# Reading a nanobody interface with a NifU family protein

Our starting design is a nanobody (VHH) that sits against a mostly helical surface of a NifU family protein from the bacterial candidate phyla. The target sequence may cover just one domain. Every structure and binding outcome here is a computational prediction, not a measurement.

Target: MATQAALDHALDELRPGFQADGFEIHVASIEAGDVVVVRIQHRPDACEECLIPDDMLTAMLETVMRRVAPEVAAVALEHETIDG

Starting nanobody: QVQLVESGGGLVQPGGSLRLSCAASGFTFSDADMNWYRQVPGQGLEWVTSILDDGTIRYADSVKGRFTVSRDNPKSTVSLQMNSLKPEDTGVYYCMAFEPYPPAKFHWGQGTQVTVSS

Computed backbone of the complex, before any changes:
């Protein structure tokens, strides 16, 4: 399995689009069974309607991560509200 | 405009075979990673297989040895040969394209139904 840092770097091409809509994303952990936990942080000013459904979002994140780490079996999302 | 159109789904008995096809247009197909996902009743989308722009292939453990993905860049198509089908393979199969070069883009098809049942 690639390192957590390497998986987080794989998100760099997506990160600016999320940030523009008021979301921060990062890899929070790598769990048993090659499951990568991605945390989506919702700023107070986030465009909640801009965020696509979780099942589509996990599929997209999995595709990005598998390009650098083919062993990734799944992405799990954790949503968190944060202060701006 | 981008289109991905899946075809080849249908009803098949356990142990049978189906070949799915995804016809793509409106983007540079040879630069894209192509993916198959399935929506299983009562569950979210499940990744099935990917074939990257450089030809690298990956499969979910649940389909290894039974499914074969291929792409035909001149025809802008990706295919999924499904052998030894099981009832748990039942679902709506979606083709998805990922264009990794900035700006990153994702394209989804509308799906084709596969039903494996006696």
């Amino acid at each position: 399995m690639a390192t957590q840092a390497a998986l987080d770097h794989a998100l760099d091409e997506l990160r600016p689009g999320f940030q523009a809509d008021g979301f921060e994303i990062h890899v929070a952990s790598i769990e048993a069974g090659d499951v990568v936990v991605v945390r989506i942080q919702h700023r107070p000013d986030a465009c909640e309607e801009c965020l696509i459904p979780d099942d589509m979002l996990t599929a997209m994140l999995e595709t990005v991560m598998r390009r650098v780490a083919p062993e990734v079996a799944a992405v799990a999302l954790e949503h968190e509200t944060i202060d701006g | 405009q981008v289109q991905l159109v899946e075809s080849g789904g249908g009803l098949v008995q356990p142990g049978g075979s189906l070949r799915l096809s995804c016809a793509a247009s409106g983007f540079t197909f040879s630069d894209a990673d192509m993916n198959w996902y399935r929506q299983v009743p009562g569950q979210g989308l499940e990744w099935v297989t990917s074939i990257l722009d450089d030809g690298t292939i990956r499969y979910a453990d649940s389909v290894k040895g039974r499914f074969t993905v291929s792409r035909d860049n001149p025809k802008s198509t990706v295919s999924l040969q499904m052998n030894s089908l099981k009832p748990e393979d039942t679902g709506v199969y979606y083709c998805m394209a990922f264009e990794p070069y900035p700006p990153a883009k994702f394209h989804w098809g509308q799906g084709t139904q596969v039903t494996v049942s006696s």

Numbering runs sequentially along each chain, not by an antibody scheme. All three binding loops, CDR1 to CDR3, take part. The binder's Asp33 and Asp53 form salt bridges with target Arg67, and its Arg58 rests on target Pro70. CDR3 lies across target Leu14, Met60, Thr63, Val64 and Arg67. From the framework, Tyr37, Leu45, Trp47 and Trp108 meet helical target residues between Asp55 and Arg66.

Each mutant is made from the best design so far and compared with it.

## 1. Methionine 96 to tyrosine

Binder Met96, in CDR3, packs against target Thr63. Following the swap to tyrosine, the complex shows impaired predicted binding.

The mutant cannot be placed confidently on the target. A rigid ring may be harder to accommodate than flexible methionine in this particular sequence, but we have no contacts to confirm that. We keep the starting design.

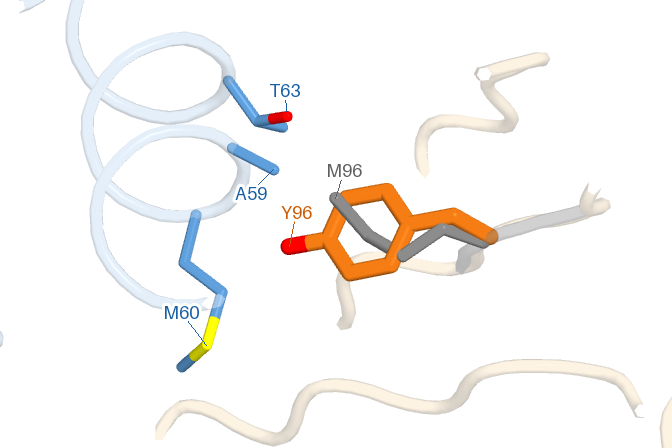
Methionine 96 to tyrosine, overlaid on the earlier pose, with the old side chain gray, the new one orange, and target Ala59, Met60 and Thr63 blue. Only one of the repeated predictions is pictured each time, with dashes for its possible hydrogen bonds; the text counts only contacts that most of the models share.

## 2. Phenylalanine 98 to aspartate

In CDR3, Phe98 covers target Thr63 and Val64. With aspartate there, the predicted binding outlook is negative.

No reliable arrangement emerges. A short, charged side chain is probably a poor cover for the methyl groups of threonine and valine.

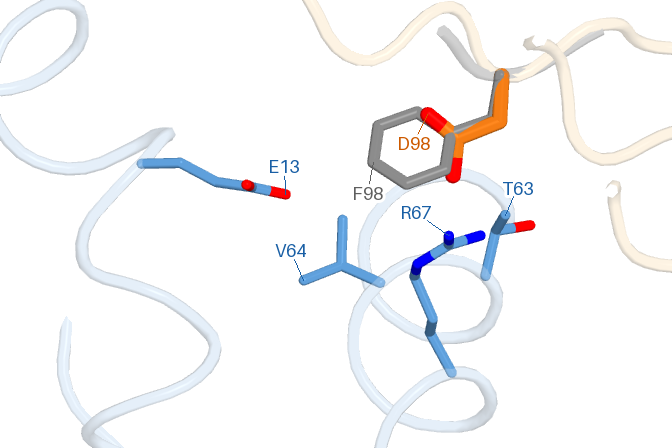
Phenylalanine 98 to aspartate, overlaid on the earlier pose, beside target Glu13, Thr63, Val64 and Arg67.

## 3. Aspartate 33 to serine, asparagine 35 to glycine, tyrosine 101 to lysine

In CDR1, Asp33 pairs with target Arg67 and Asn35 grazes target Thr63, while Tyr101 in CDR3 just reaches that arginine. The modeled complex suggests that these swaps loosen binding.

The placement is uncertain. Removing a negative charge and adding a positive one near an arginine is a plausible cause, though we cannot separate the swaps.

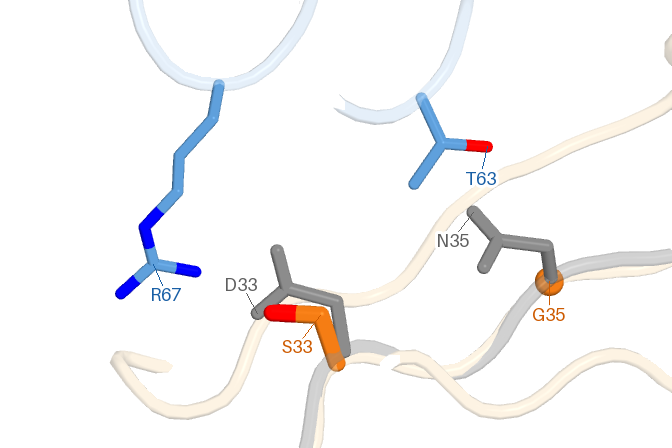
Aspartate 33 to serine and asparagine 35 to glycine, overlaid on the earlier pose, with target Thr63 and Arg67.

## 4. Leucine 52 to valine, alanine 104 to leucine

Leu52 in CDR2 brushes target Arg67, and Ala104 in CDR3 scarcely reaches target Glu13 and Leu14. The double swap boosts predicted affinity.

Binder Val52 remains marginal, while Leu104 now packs against both target residues. Its longer hydrocarbon chain probably fills space that alanine leaves open, although neither swap is tested alone. Both carry forward in the new best design so far.

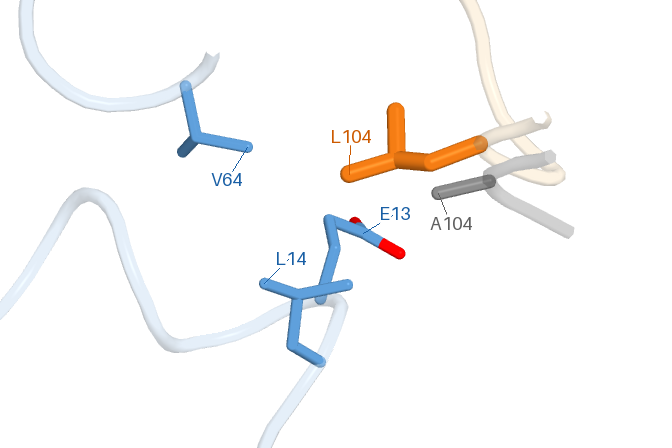
Alanine 104 to leucine, with target Glu13, Leu14 and Val64.

## 5. Arginine 58 to tryptophan, phenylalanine 106 to threonine

In this design, Arg58 of CDR2 only skims target Pro70 and Glu71, while Phe106 of CDR3 lies on target Met60 and Val64. The mutant is predicted to bind far worse.

It finds no dependable position. Small, polar threonine may leave the hydrophobic patch uncovered, and bulky tryptophan could add its own cost.

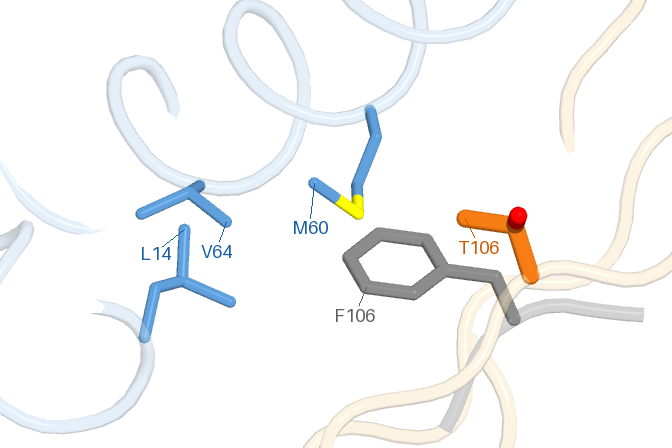
Phenylalanine 106 to threonine, with target Leu14, Met60 and Val64.

## 6. Asparagine 35 to serine, aspartate 53 to threonine, tyrosine 101 to isoleucine

Asp53 in CDR2 forms a salt bridge with target Arg67. Binder Asn35 and Tyr101 lightly touch target Thr63 and Arg67, respectively. Following these swaps, the complex shows impaired computed binding.

None of the new side chains keeps a steady contact. Binder Phe98 gains packing with target Arg67, and binder Phe106 with target Thr63, but this apparently does not offset the losses, of which the salt bridge is the most obvious.

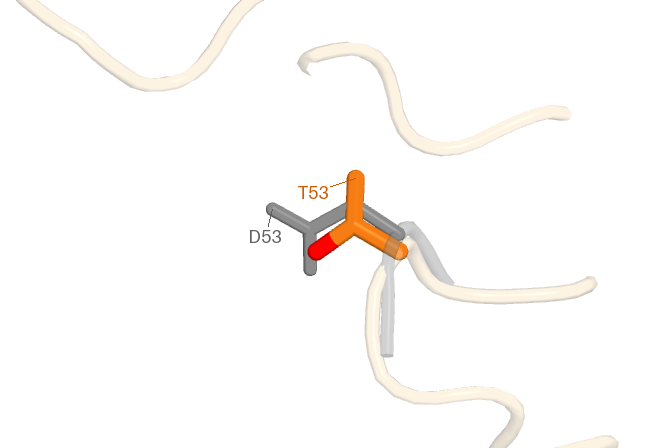
Aspartate 53 to threonine, with the old binder overlaid on the new pose and no target residue near enough to draw.

## 7. Proline 102 to glycine

Pro102 in CDR3 rests against target Glu13. With glycine, the predicted binding outlook is strongly negative.

The binder's position becomes unclear. Proline restricts the backbone, whereas glycine frees it and offers no side chain, so the swap may cost both a contact and the loop's shape.

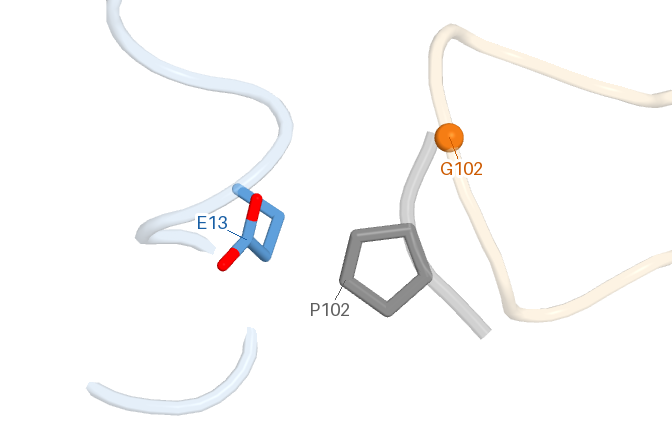
Proline 102 to glycine, overlaid on the earlier pose, beside target Glu13.

## 8. Aspartate 33 to glutamine, proline 100 to methionine

Both binder residues engage target Arg67, Asp33 by charge and Pro100 of CDR3 by packing. The modeled complex suggests that the swaps greatly loosen binding.

There is no trustworthy geometry to inspect. Neutral glutamine cannot form a salt bridge, and methionine lacks proline's rigidity. Either could disturb the site around the arginine.

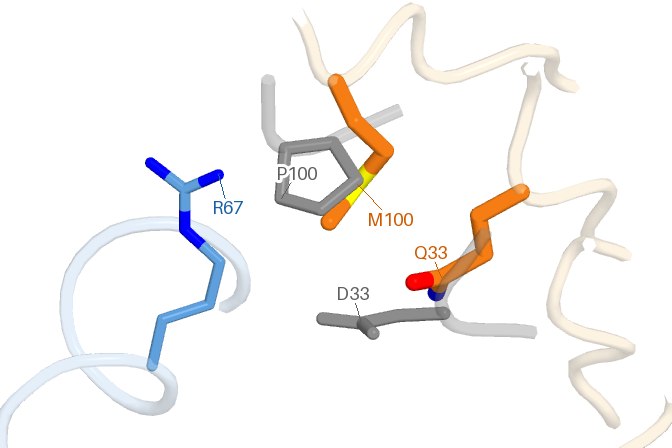
Proline 100 to methionine and aspartate 33 to glutamine, with target Arg67.

## 9. Proline 102 to alanine

We return to binder Pro102, which leans on target Glu13. The alanine swap compromises predicted affinity.

Ala102 makes no lasting contact, and binder Leu104 loses its packing with target Glu13 and Leu14. Binder Lys105 instead packs and forms a salt bridge with that glutamate, while binder Arg58 comes near the like-charged target Arg66. Proline probably holds the loop so that its neighbors can pack, and a new salt bridge need not repay the loss.

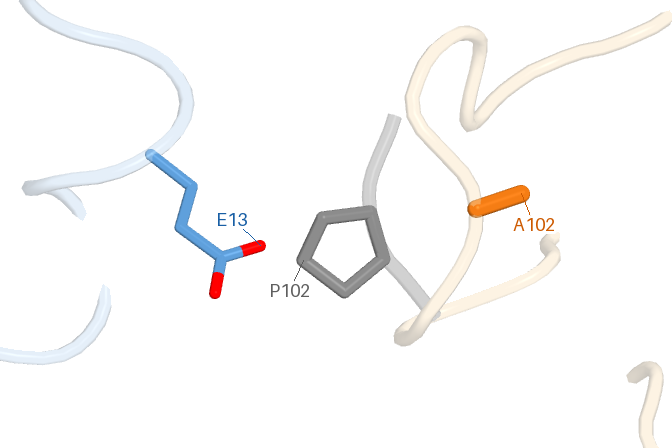
Proline 102 to alanine, beside target Glu13.

## 10. Arginine 58 to histidine, leucine 104 to lysine, phenylalanine 106 to tyrosine

Binder Arg58 grazes target Pro70 and Glu71, Leu104 packs against target Glu13 and Leu14, and Phe106 covers target Met60 and Val64. This mutant is expected to bind far worse.

No convincing complex results. Lysine and tyrosine bring a charge and a hydroxyl into largely nonpolar packing, which may be costly, but no single swap can be blamed.

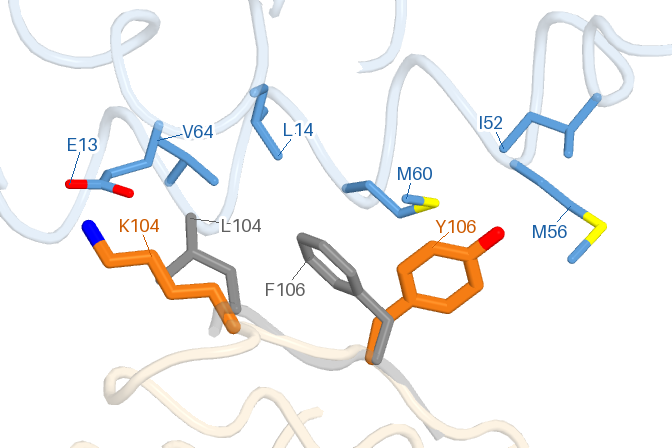
Phenylalanine 106 to tyrosine and leucine 104 to lysine, overlaid on the earlier pose, with target Glu13, Leu14, Ile52, Met56, Met60 and Val64.

## 11. Aspartate 53 to tyrosine, proline 102 to histidine

Binder Asp53 pairs with target Arg67, and binder Pro102 meets target Glu13. Following the swaps, the complex shows impaired predicted binding.

Its geometry is unresolved. Losing a charge partner and a backbone restraint could explain this, in line with mutants 6, 7 and 9.

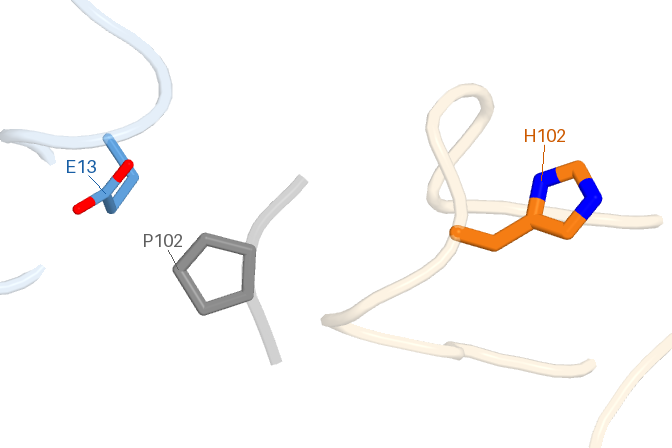
Proline 102 to histidine, overlaid on the earlier pose, beside target Glu13.

## 12. Arginine 58 to tyrosine, phenylalanine 106 to tryptophan

Binder Arg58 lies at the edge of target Pro70 and Glu71, while binder Phe106 presses on target Met60 and Val64. For this pair of swaps, the computed binding outlook is strongly negative.

The mutant cannot be positioned reliably. Tryptophan may be too large for the space phenylalanine occupies, though the second swap leaves that open.

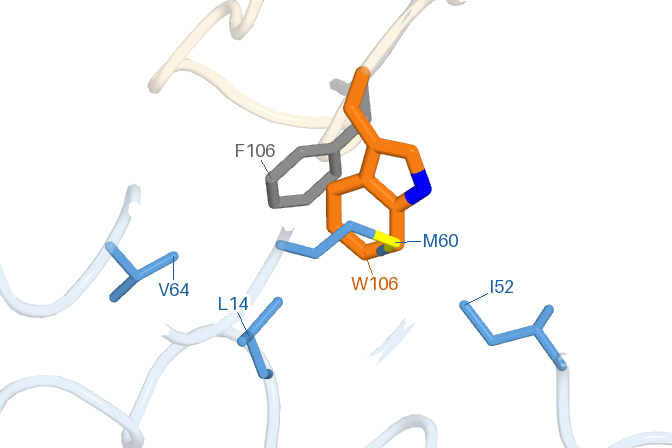
Phenylalanine 106 to tryptophan, overlaid on the earlier pose, with target Leu14, Ile52, Met60 and Val64.

## 13. Phenylalanine 98 to proline

Binder Phe98 lies over target Thr63 and Val64. The modeled complex suggests that proline loosens binding greatly.

Again the placement is doubtful. Like aspartate, proline removes the broad aromatic face, and it may also distort the backbone leading into the loop. Mutant 4 remains the best design so far.

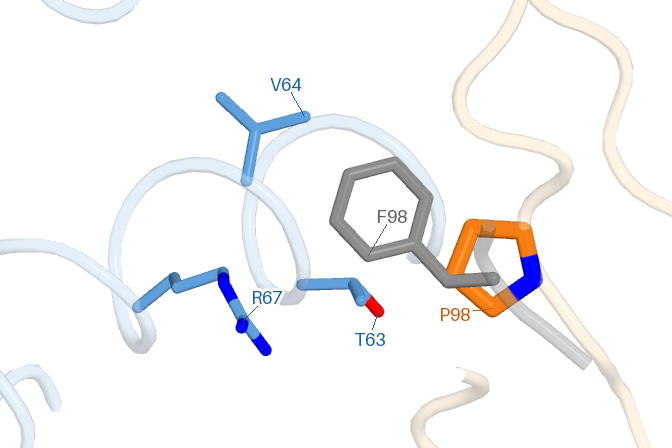
Phenylalanine 98 to proline, overlaid on the earlier pose, with target Thr63, Val64 and Arg67.

## 14. Methionine 96 to tyrosine

In the best design so far, binder Met96 makes only glancing contact with target Ala59 and Thr63. The tyrosine swap greatly boosts predicted affinity.

Tyr96 packs against target Ala59 and Met60, where its ring probably covers nonpolar surface more fully. Binder Asp33 adds packing with target Arg67, while binder Trp108 loses its packing with target Met56.

The same swap fares worse in mutant 1, and the only difference is the binder's Val52 and Leu104. Perhaps they seat the binder so that the ring fits. A swap's value depends on the sequence around it. Tyr96 carries forward.

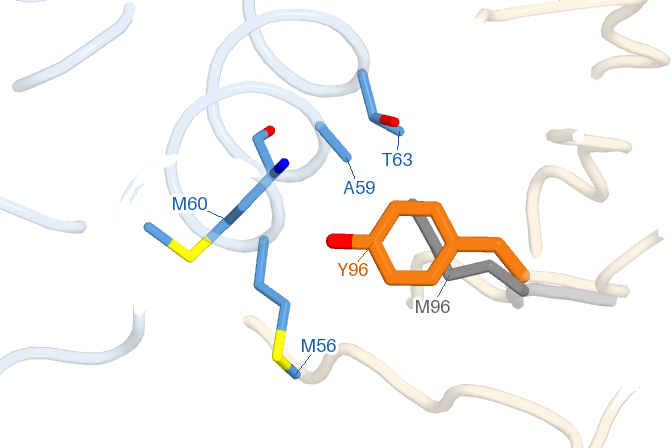
Methionine 96 to tyrosine, with target Met56, Ala59, Met60 and Thr63.

## 15. Arginine 58 to lysine

Binder Arg58 now packs against target Pro70 and Glu71 and hydrogen-bonds to the proline's backbone. The lysine mutant is predicted to bind far worse.

Lys58 hardly reaches the proline. Target Arg67 also loses packing from binder Asp33 and a hydrogen bond from binder Tyr101. Binder Tyr96 gains a hydrogen bond to target Thr63, and Trp108 regains target Met56. Keeping the positive charge seems to matter less than keeping close contact with this target loop.

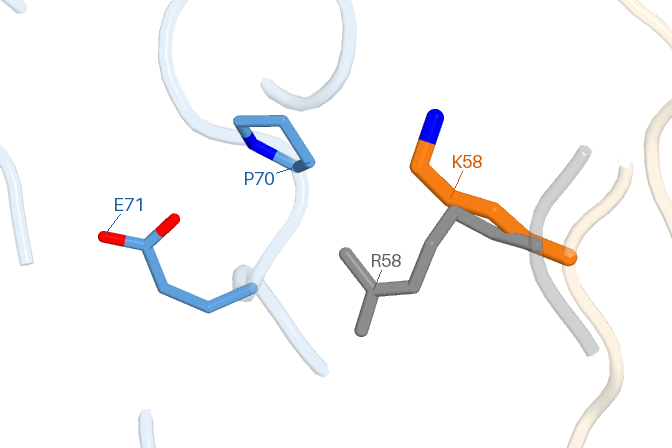
Arginine 58 to lysine, with target Pro70 and Glu71.

## 16. Arginine 58 to tyrosine, tyrosine 101 to aspartate

Binder Arg58 holds target Pro70 and Glu71, and binder Tyr101 hydrogen-bonds to target Arg67. Following both swaps, the complex shows severely impaired predicted binding.

Tyr58 keeps only the packing against the proline, and Asp101 finds no steady partner. Binder Asp33 loses its packing with target Arg67, although Trp108 regains target Met56. The lost hydrogen bonds may contribute. Notice that an acid placed near an arginine does not guarantee a salt bridge.

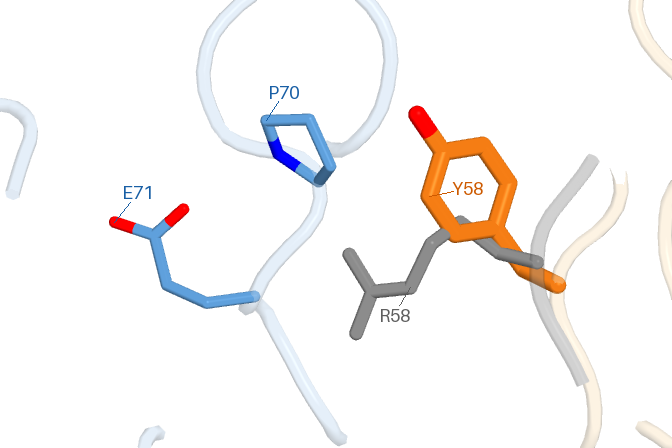
Arginine 58 to tyrosine, with target Pro70 and Glu71.

## 17. Valine 52 to leucine, arginine 58 to tyrosine, leucine 104 to phenylalanine

On the binder, Val52 brushes target Arg67, Arg58 engages target Pro70 and Glu71, and Leu104 rests on target Glu13 and Leu14. For these swaps together, the predicted binding outlook is strongly positive.

The restored Leu52 stays marginal, and Tyr58 packs against the proline alone. Phe104 keeps both of leucine's partners and also reaches target Val64. A ring spanning two helical stretches is a plausible source of the gain, though it is not isolated here. All three swaps carry forward.

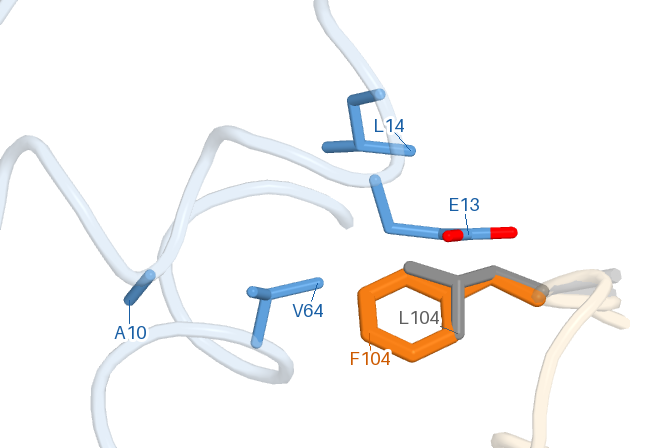
Leucine 104 to phenylalanine, with target Ala10, Glu13, Leu14 and Val64.

## 18. Tyrosine 58 to valine

Binder Tyr58 sits on target Pro70. The modeled complex suggests that valine tightens binding relative to the best design so far.

Val58 keeps that contact, and binder Thr56 joins it. Target Thr63 gains a hydrogen bond from binder Asn35 and packing from binder Phe106, while binder Tyr37 loses its hydrogen bond to the backbone of target Ala59. A compact nonpolar side chain may let its neighbors settle closer. We keep Val58.

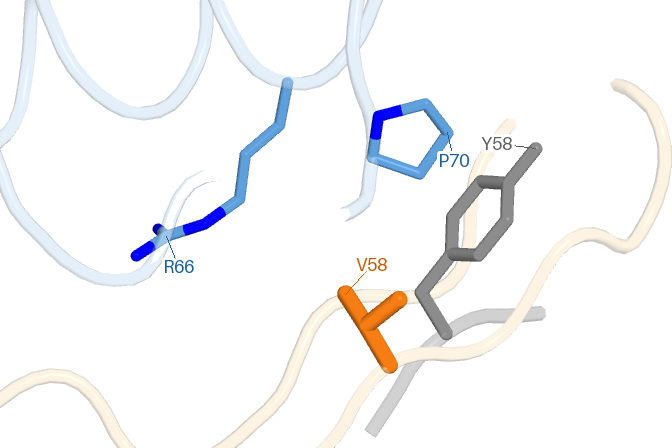
Tyrosine 58 to valine, with target Arg66 and Pro70.

## What this target wants from a binder

Mutant 18 is the overall best, with a confidently modeled interface and far better predicted binding than the start. Its net swaps are arginine 58 to valine, methionine 96 to tyrosine and alanine 104 to phenylalanine.

Final nanobody: QVQLVESGGGLVQPGGSLRLSCAASGFTFSDADMNWYRQVPGQGLEWVTSILDDGTIVYADSVKGRFTVSRDNPKSTVSLQMNSLKPEDTGVYYCYAFEPYPPFKFHWGQGTQVTVSS

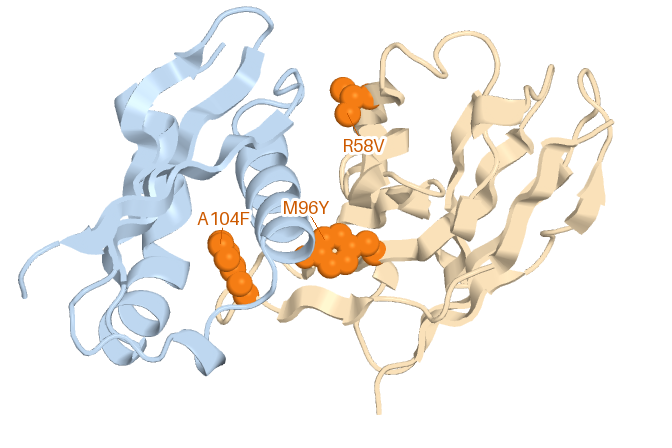
The whole final complex, with the target pale blue, the binder pale orange, and side chains that differ from the start as orange spheres.

The predictions favor an aromatic CDR3 face, with Tyr96, Phe98, Phe104 and Phe106 covering target Glu13, Leu14, Ala59, Met60, Thr63 and Val64. Tyr96 helps only in a suitable surrounding sequence. Framework Tyr37, Leu45, Trp47 and Trp108, never varied here, extend the packing to target Asp55 and Arg66.

They also favor surrounding target Arg67 with acids at binder positions 33 and 53, a proline at 100 and a hydrogen-bonding tyrosine at 101. Binder Asn35 supplies a polar partner for target Thr63, and binder Pro102 appears to brace CDR3. Position 58 does best with a compact side chain that stays against target Pro70.

The predictions argue against replacing binder Phe98 or Pro102, and against lysine at 58. Less certainly, because those swaps come in groups, they disfavor removing either acid, replacing Pro100 or Phe106, and putting a charge at 101 or 104.